A leucine on a helix, with arginines and a glutamate nearby, marks the site we are looking at. It belongs to a response regulator receiver domain-containing protein from Terriglobus, and our binder is a nanobody. Every structure and binding outcome here is a computer prediction, with nothing measured.

Here is the target: MTRQRILIAEDYVRLAEAFRKLLEPEFEVLGIVSDGRTLLREAMLLRPDLITLDLSMPSFEVNEARRQLAEFAPHTKLLIVTMNEDPEIAASALSGWAHGYVLKKSASSELVHAVREVLAGRQYMTPRLVR

Here is the starting nanobody: QVQLQESGGGLVQPGGSLRLSCAASGSSSFKDLAGWYRQVPGKERELVATITDSGREFFADSARGRFTISRGNAKNTVYLQMNNLKPEDTAVYYCWSYQRGRFPTETWGQGTQVTVSS

Computed backbone of the complex, before any changes:
């Protein structure tokens, strides 16, 4: 049985552990990374199927991370998990480089479903950010 | 000063070749990832090539097909073979190592200059 492999990128420890607990019943959680430089290294080593990604992590620069992940981890899906509720930012990310966009406040109810959708090749956006 | 030491840089003609070497000493080792970054003055360091402890290799688009990376057998050495060098390859090349763990660490060399004269 092949469990899909998830890397969690989140610097707030309690939240990262909550994400692990939500995902572990169905997915292999490879680990938690807490900064943007470590994220690239671990993605290269572990080859995750999906990264849950907090854009506010230390040493994370969006344009640099986009380029590096696209170049060095092109098959890894990216699910943004964020406090930012601006629909235009969500739409911009999904049109350019990310495969899903989930609000942190909704993660307890949405995260597992969002991960399933993105891994199935679909986009996911927290419904209230969609009209 | 640092536990990674680069060598093999220098001046070369366009189309030429250089082989960079990086030796690790002390407790520094090429356990998980090792590789090379380069930096042009006034720009950020960019990844050129890496190699995992299992031998899996990654190359930047600018290096693919022209550069090769390898680890020395039973040695704490990483090599970057650079062929068909172009003026845009001119930079300071840094050896780099990444070790996983409870507190992941990076180690950088001091850099070696590569200059491709146009």
């Amino acid at each position: 049985m092949t469990r899909q492999r998830i890397l969690i990128a989140e610097d707030y420890v309690r939240l990262a552990e909550a994400f692990r607990k939500l995902l572990e019943p169905e997915f292999e959680v490879l680990g938690i990374v807490s900064d943007g430089r470590t994220l690239l290294r671990e993605a290269m080593l572990l080859r995750p199927d999906l990264i849950t990604l907090d854009l506010s992590m230390p040493s994370f620069e969006v344009n640099e991370a986009r380029r590096q992940l696209a170049e060095f981890a092109p098959h890894t899906k990216l699910l943004i998990v964020t406090m930012n509720e601006d629909p235009e930012i969500a739409a911009s990310a999904l049109s350019g480089w990310a495969h899903g966009y989930v609000l942190k406040k909704s993660a307890s109810s949405e995260l597992v479903h969002a991960v399933r959708e993105v891994l199935a090749g679909r986009q996911y956006m927290t419904p209230r950010l969609v009209r | 000063q640092v536990q990674l030491q680069e060598s093999g840089g220098g001046l070369v003609q366009p189309g030429g070749s250089l082989r960079l070497s990086c030796a690790a000493s002390g407790s520094s080792s090429f356990k998980d990832l090792a590789g090379w970054y380069r930096q042009v003055p006034g720009k950020e360091r960019e990844l050129v090539a890496t190699i995992t402890d299992s031998g899996r290799e990654f190359f930047a688009d600018s290096a693919r097909g022209r550069f090769t990376i390898s680890r020395g057998n039973a040695k704490n050495t990483v090599y970057l073979q650079m062929n068909n060098l172009k003026p845009e390859d001119t930079a300071v090349y840094y050896c780099w190592s990444y070790q996983r763990g409870r507190f992941p660490t990076e180690t950088w060399g001091q850099g070696t200059q590569v200059t491709v004269s146009s």

Numbering runs sequentially along each chain, with no antibody scheme. Our leucine is the target's L45, in a helical stretch with T38, R41, E42 and M44. R37 and R47 lie in loops, and E71 and F72 on another helix. Mutations are always in the binder, and each trial is compared with the working design, the best one so far.

## Trial 1: CDR3

We begin with W96D/R100Y/P104L. W96 rests against the target's R41, R100 touches L45 and forms a salt bridge with E42, and P104 grazes T38. With these mutations, the predicted grip loosens sharply, and no reliable binding pose emerges. Losing both a broad ring and a charge pair is a plausible cause, though we cannot divide the blame.

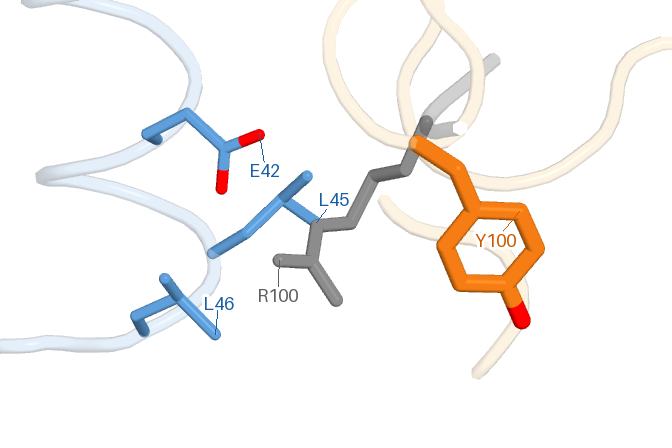
R100Y near target E42, L45 and L46, with the old side chain gray, the new one orange and target residues blue. These views use one predicted model apiece and draw its polar contacts as dashes; a bond that most other predictions lack is treated as absent in the text.

## Trial 2: Positions 58 and 98

Next is F58I/Y98L. In CDR2, F58 lies against the target's M44 and F72. In CDR3, Y98 lies against R41 and L45 and hydrogen-bonds to E42. As a result of these mutations, predicted affinity falls steeply, and the model cannot place the binder with confidence. Both positions stay hydrophobic, but leucine cannot make the tyrosine's hydrogen bond, which may matter.

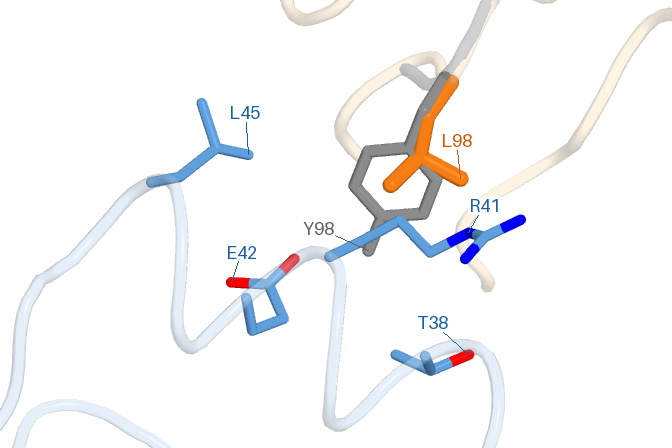
Y98L, laid onto the earlier pose, with target T38, R41, E42 and L45.

## Trial 3: Positions 98 and 100

Y98N/R100G changes both binder residues that engage the target's E42 and L45. Where these mutations are made, modelled affinity drops a long way, leaving no trustworthy pose. Asparagine is polar but short, and glycine has no side chain, so E42 probably loses its partners and L45 some cover.

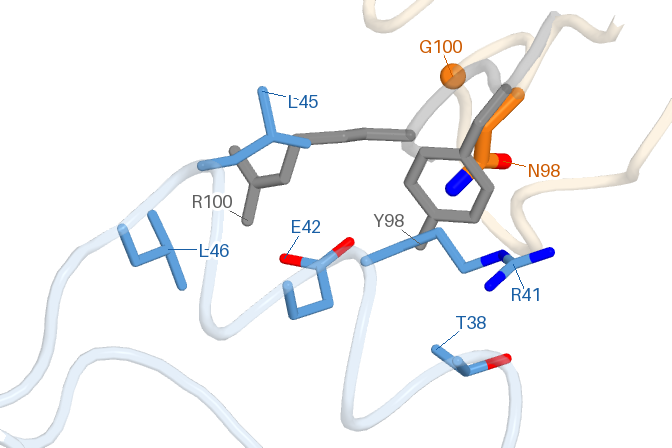
Y98N/R100G, laid onto the earlier pose, around target R41, E42 and L45.

## Trial 4: Positions 28 and 99

S28F/Q99E alters a CDR1 residue and a CDR3 residue, neither in steady contact with the target. The binder is now predicted to bind more readily, and this becomes the working design. The new side chains make no steady contact either, so the contacts do not explain the gain.

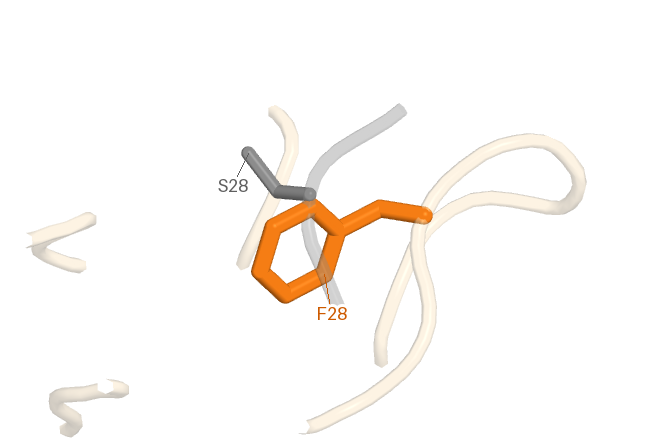
S28F, with no target residue close enough to draw.

## Trial 5: Positions 33 and 98

In L33V/Y98F, both original residues touch the target's R41 and L45, and Y98 also bonds to E42. The computed grip weakens greatly, with no dependable pose. These are small chemical changes: valine is a carbon shorter, and phenylalanine lacks only the hydroxyl. I infer that leucine's reach, the hydrogen bond, or both are important.

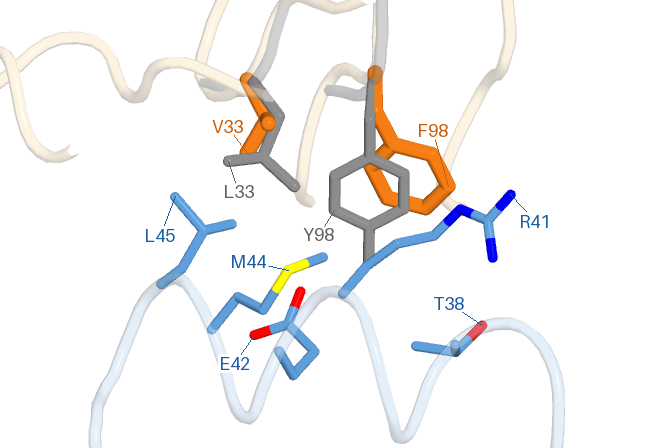
L33V/Y98F, laid onto the earlier pose, around target R41, E42 and L45.

## Trial 6: Positions 56 and 98

R56F/Y98I replaces a CDR2 arginine that lies against the target's R47, despite their like charges, along with the tyrosine spanning R41, E42 and L45. Predicted affinity decreases drastically, and the pose becomes uncertain. Any relief from charge repulsion seems insufficient when position 98 loses its ring and hydroxyl.

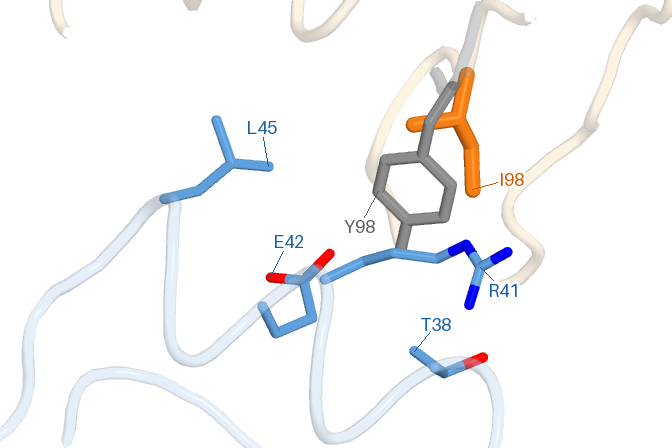
Y98I, laid onto the earlier pose, with target T38, R41, E42 and L45.

## Trial 7: Positions 52 and 96

Now take T52S/W96Y. T52 in CDR2 touches the target's L45, and W96 supports R41. Here, modelled affinity slips a long way. Y96 still lies against R41 and even adds a hydrogen bond, while S52 only brushes L45. Threonine's methyl or tryptophan's larger face may be worth more than that new bond.

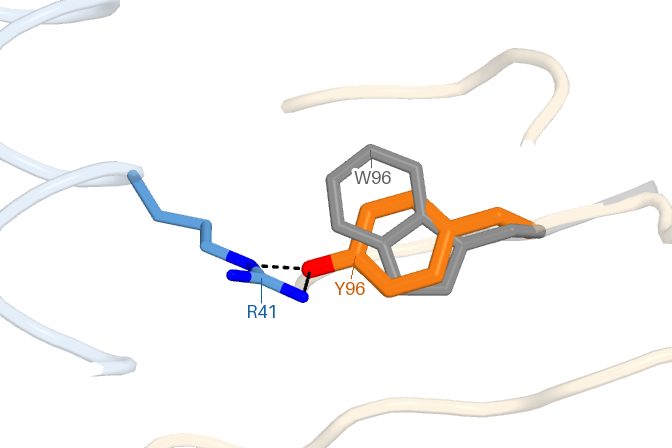
W96Y beside target R41.

## Trial 8: CDR1 and CDR2

L33N/R56G/F58L changes the binder's contacts with R41 and L45, with R47, and with M44 and F72, respectively. This variant is expected to bind far less readily, and it has no convincing pose. All three side chains shrink and position 33 turns polar, which probably strips away too much packing.

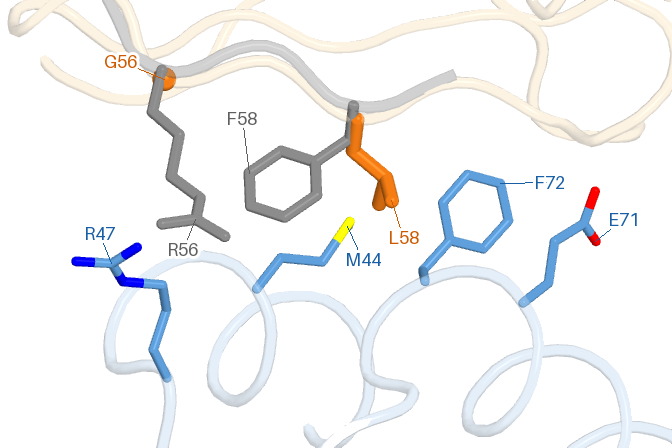
R56G/F58L, laid onto the earlier pose, with target M44, R47, E71 and F72.

## Trial 9: Positions 32, 98 and 100

In D32F/Y98E/R100K, all three original residues touch the target's L45, and Y98 and R100 also bond to E42. The predicted grip is much looser, and the binder finds no clear placement. Lysine preserves the positive charge, but glutamate at 98 would put a negative charge beside E42, a likely source of repulsion.

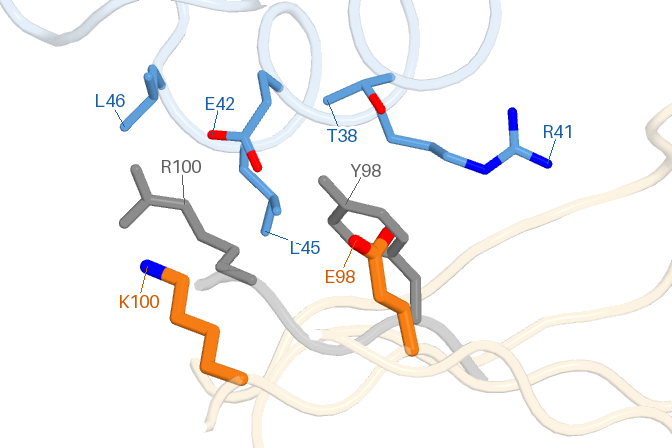
Y98E/R100K, laid onto the earlier pose, around target R41, E42 and L45.

## Trial 10: Positions 103 and 106

F103Y/E106D stays within CDR3. F103 has no steady target contact, and E106 currently forms a salt bridge with the target's R41. As a result of the pair, predicted affinity increases, and we carry both forward. D106 bridges R37 as well as R41, framework A60 now touches F72, and Y103 makes no steady contact. The shorter acid may sit better between the arginines, although E106 also reached both in the starting design, and neither mutation is tested alone.

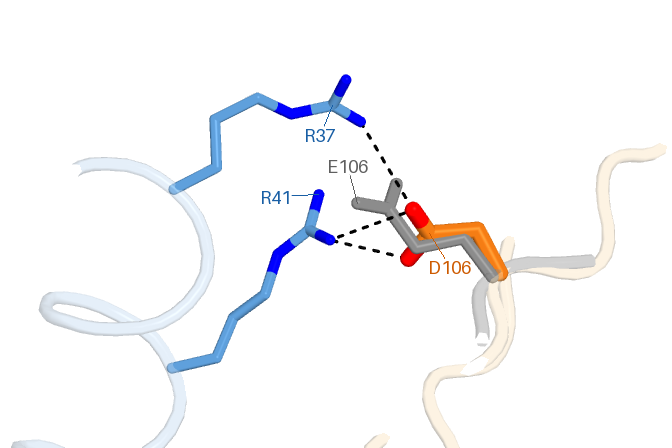
E106D with target R37 and R41.

## Trial 11: Positions 33, 58 and 96

Consider L33Q/F58I/W96T. L33 and W96 both lie against the target's R41, L33 also meets L45, and F58 now rests on M44. With these in place, computed affinity plunges, and no pose is reliable. An arginine offers a long chain and a flat end to pack against, and glutamine and threonine probably cover them poorly.

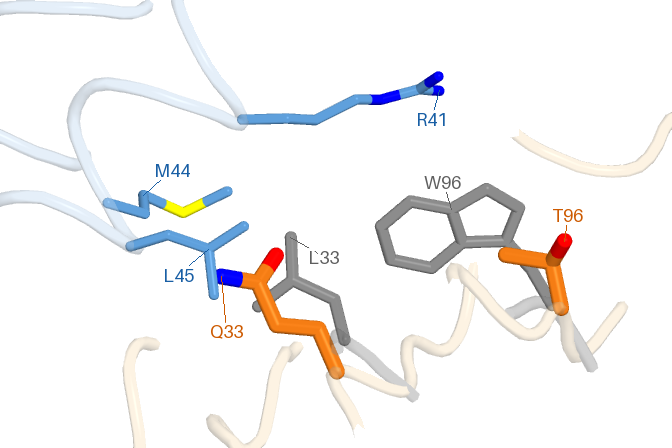
L33Q/W96T, laid onto the earlier pose, with target R41, M44 and L45.

## Trial 12: Positions 52 and 59

T52W/F59M changes the threonine on the target's L45 and a CDR2 phenylalanine that skims E71 and F72. The binder is predicted to bind much less readily, with its position unresolved. Tryptophan may be too bulky for threonine's place, though F59M could contribute.

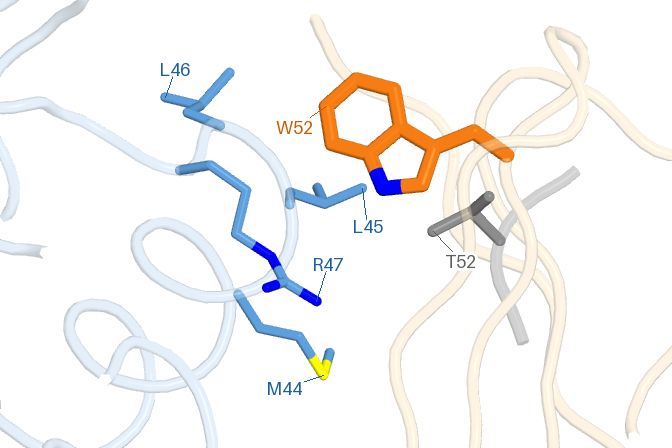
T52W near target M44, L45, L46 and R47.

## Trial 13: CDR2

In S54D/E57R/F58I, S54 and E57 have no steady target contact, while F58 touches the target's M44. The modelled grip tightens, giving us a new working design. I58 reaches both M44 and F72, and Y98 adds packing against E42, while D54 and R57 make no steady contact. Isoleucine appears to suit this hydrophobic patch, though we cannot credit it alone. Its presence here suggests that its companion mutations drove the losses in trials 2 and 11.

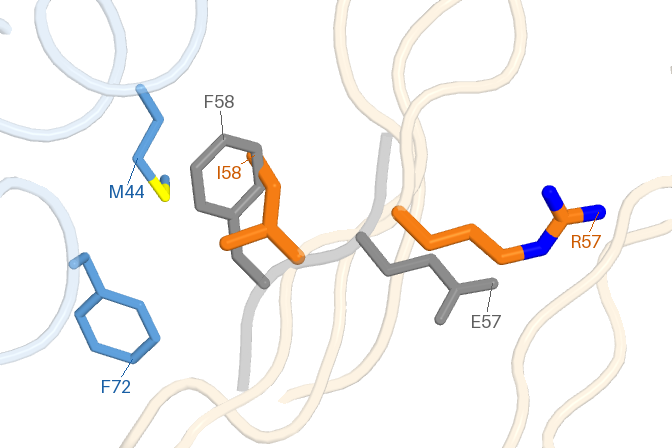
E57R/F58I with target M44 and F72.

## Trial 14: Positions 52 and 98

T52N/Y98S changes two residues on the target's L45, with Y98 also engaging R41 and E42. Predicted affinity decreases severely, and we get no credible pose. Serine keeps a hydroxyl but probably cannot carry it as far as E42, and both replacements offer L45 less nonpolar surface.

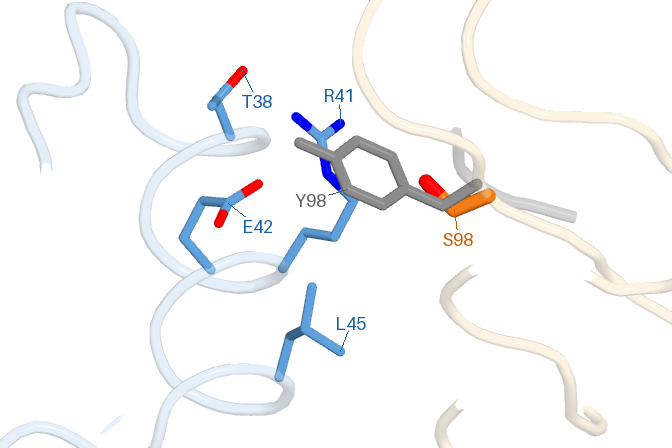
Y98S with target T38, R41, E42 and L45.

## Trial 15: Positions 32, 98 and 106

Next comes D32Y/Y98H/D106S. D32 touches the target's L45, Y98 spans R41, E42 and L45, and D106 pairs with R37 and R41. Under these mutations, modelled affinity falls heavily, without a settled pose. Histidine is shorter than tyrosine and serine cannot form salt bridges, so either could be responsible, as could the added bulk at 32.

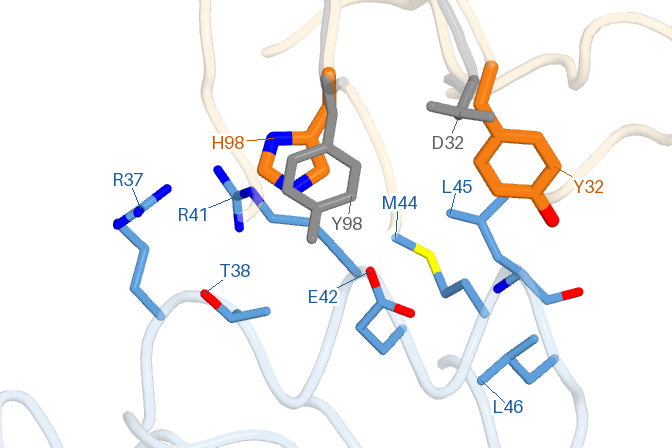
D32Y/Y98H, laid onto the earlier pose, around target R41, E42, M44 and L45.

## Trial 16: Positions 32 and 56

In D32A/R56Y, D32 touches the target's L45, while R56 lies against R47 and now hydrogen-bonds to the backbone of M44 and L45. The binder is expected to bind about as before, and we keep the working design. A32 and Y56 retain the packing on L45 and R47. The backbone bonds disappear, as does packing of Y98 on L45 and R100 on E42. Perhaps these losses are offset by the removal of charge repulsion and a new salt bridge from the binder's D54 to R47.

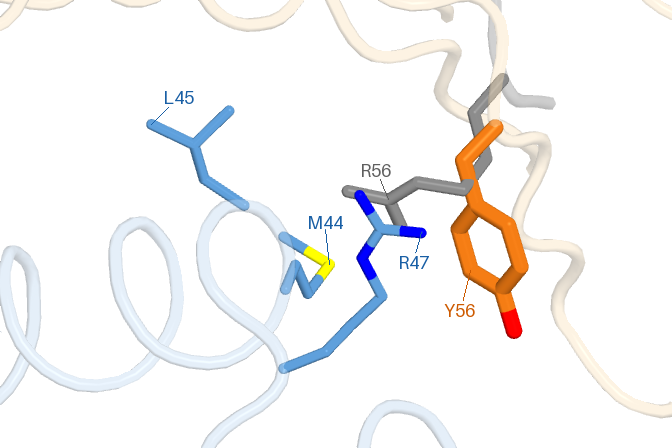
R56Y with target M44, L45 and R47.

## Trial 17: Positions 58, 59 and 104

With I58P/F59H/P104E, we change I58 on the target's M44 and F72, F59 at the fringe of F72, and P104, now resting on T38. The predicted grip loosens, and the working design stays. P58 keeps M44 but loses F72, H59 only grazes E71 and F72, and E104 has no steady contact. Packing of the binder's D61 on E71 and Y98 on E42 also goes. Thinner contact at both edges of the site is a reasonable explanation.

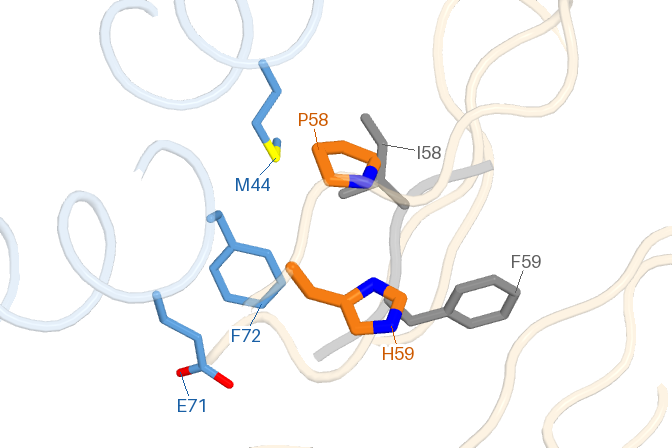
I58P/F59H with target M44, E71 and F72.

## What this target wants

The best design comes from trial 13 and carries S28F/S54D/E57R/F58I/Q99E/F103Y/E106D. It has a confidently modelled interface and is predicted to bind far better than the start.

Here is its sequence: QVQLQESGGGLVQPGGSLRLSCAASGSFSFKDLAGWYRQVPGKERELVATITDDGRRIFADSARGRFTISRGNAKNTVYLQMNNLKPEDTAVYYCWSYERGRYPTDTWGQGTQVTVSS

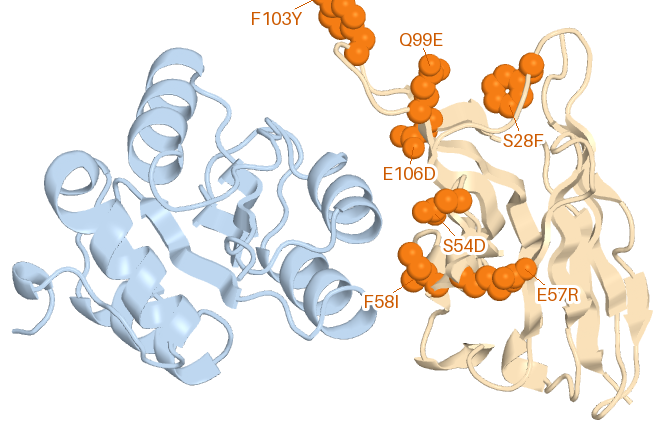
The whole final complex, with the target pale blue, the binder pale orange and side chains that differ from the start as orange spheres.

The predictions favor keeping the binder's core around the target's R41, E42 and L45. That means tyrosine at 98 for packing and a hydrogen bond, arginine at 100 for the salt bridge, tryptophan at 96 and leucine at 33 against R41, and a compact threonine at 52 against L45. Every variant altering one of these fares much worse, although each carries more than one mutation. Framework Y37, never varied, also hydrogen-bonds to R41.

Around that core, the predictions favor an acid at 106 facing R37 and R41, and a hydrophobic residue at 58 joining framework L47 on M44 and F72. The best design uses aspartate and isoleucine there. Positions 32 and 56 look more forgiving, accepting alanine and tyrosine together.

They argue against shrinking the core side chains, adding bulk at 52, placing an acid next to the target's E42, or giving up the packing on F72 and T38.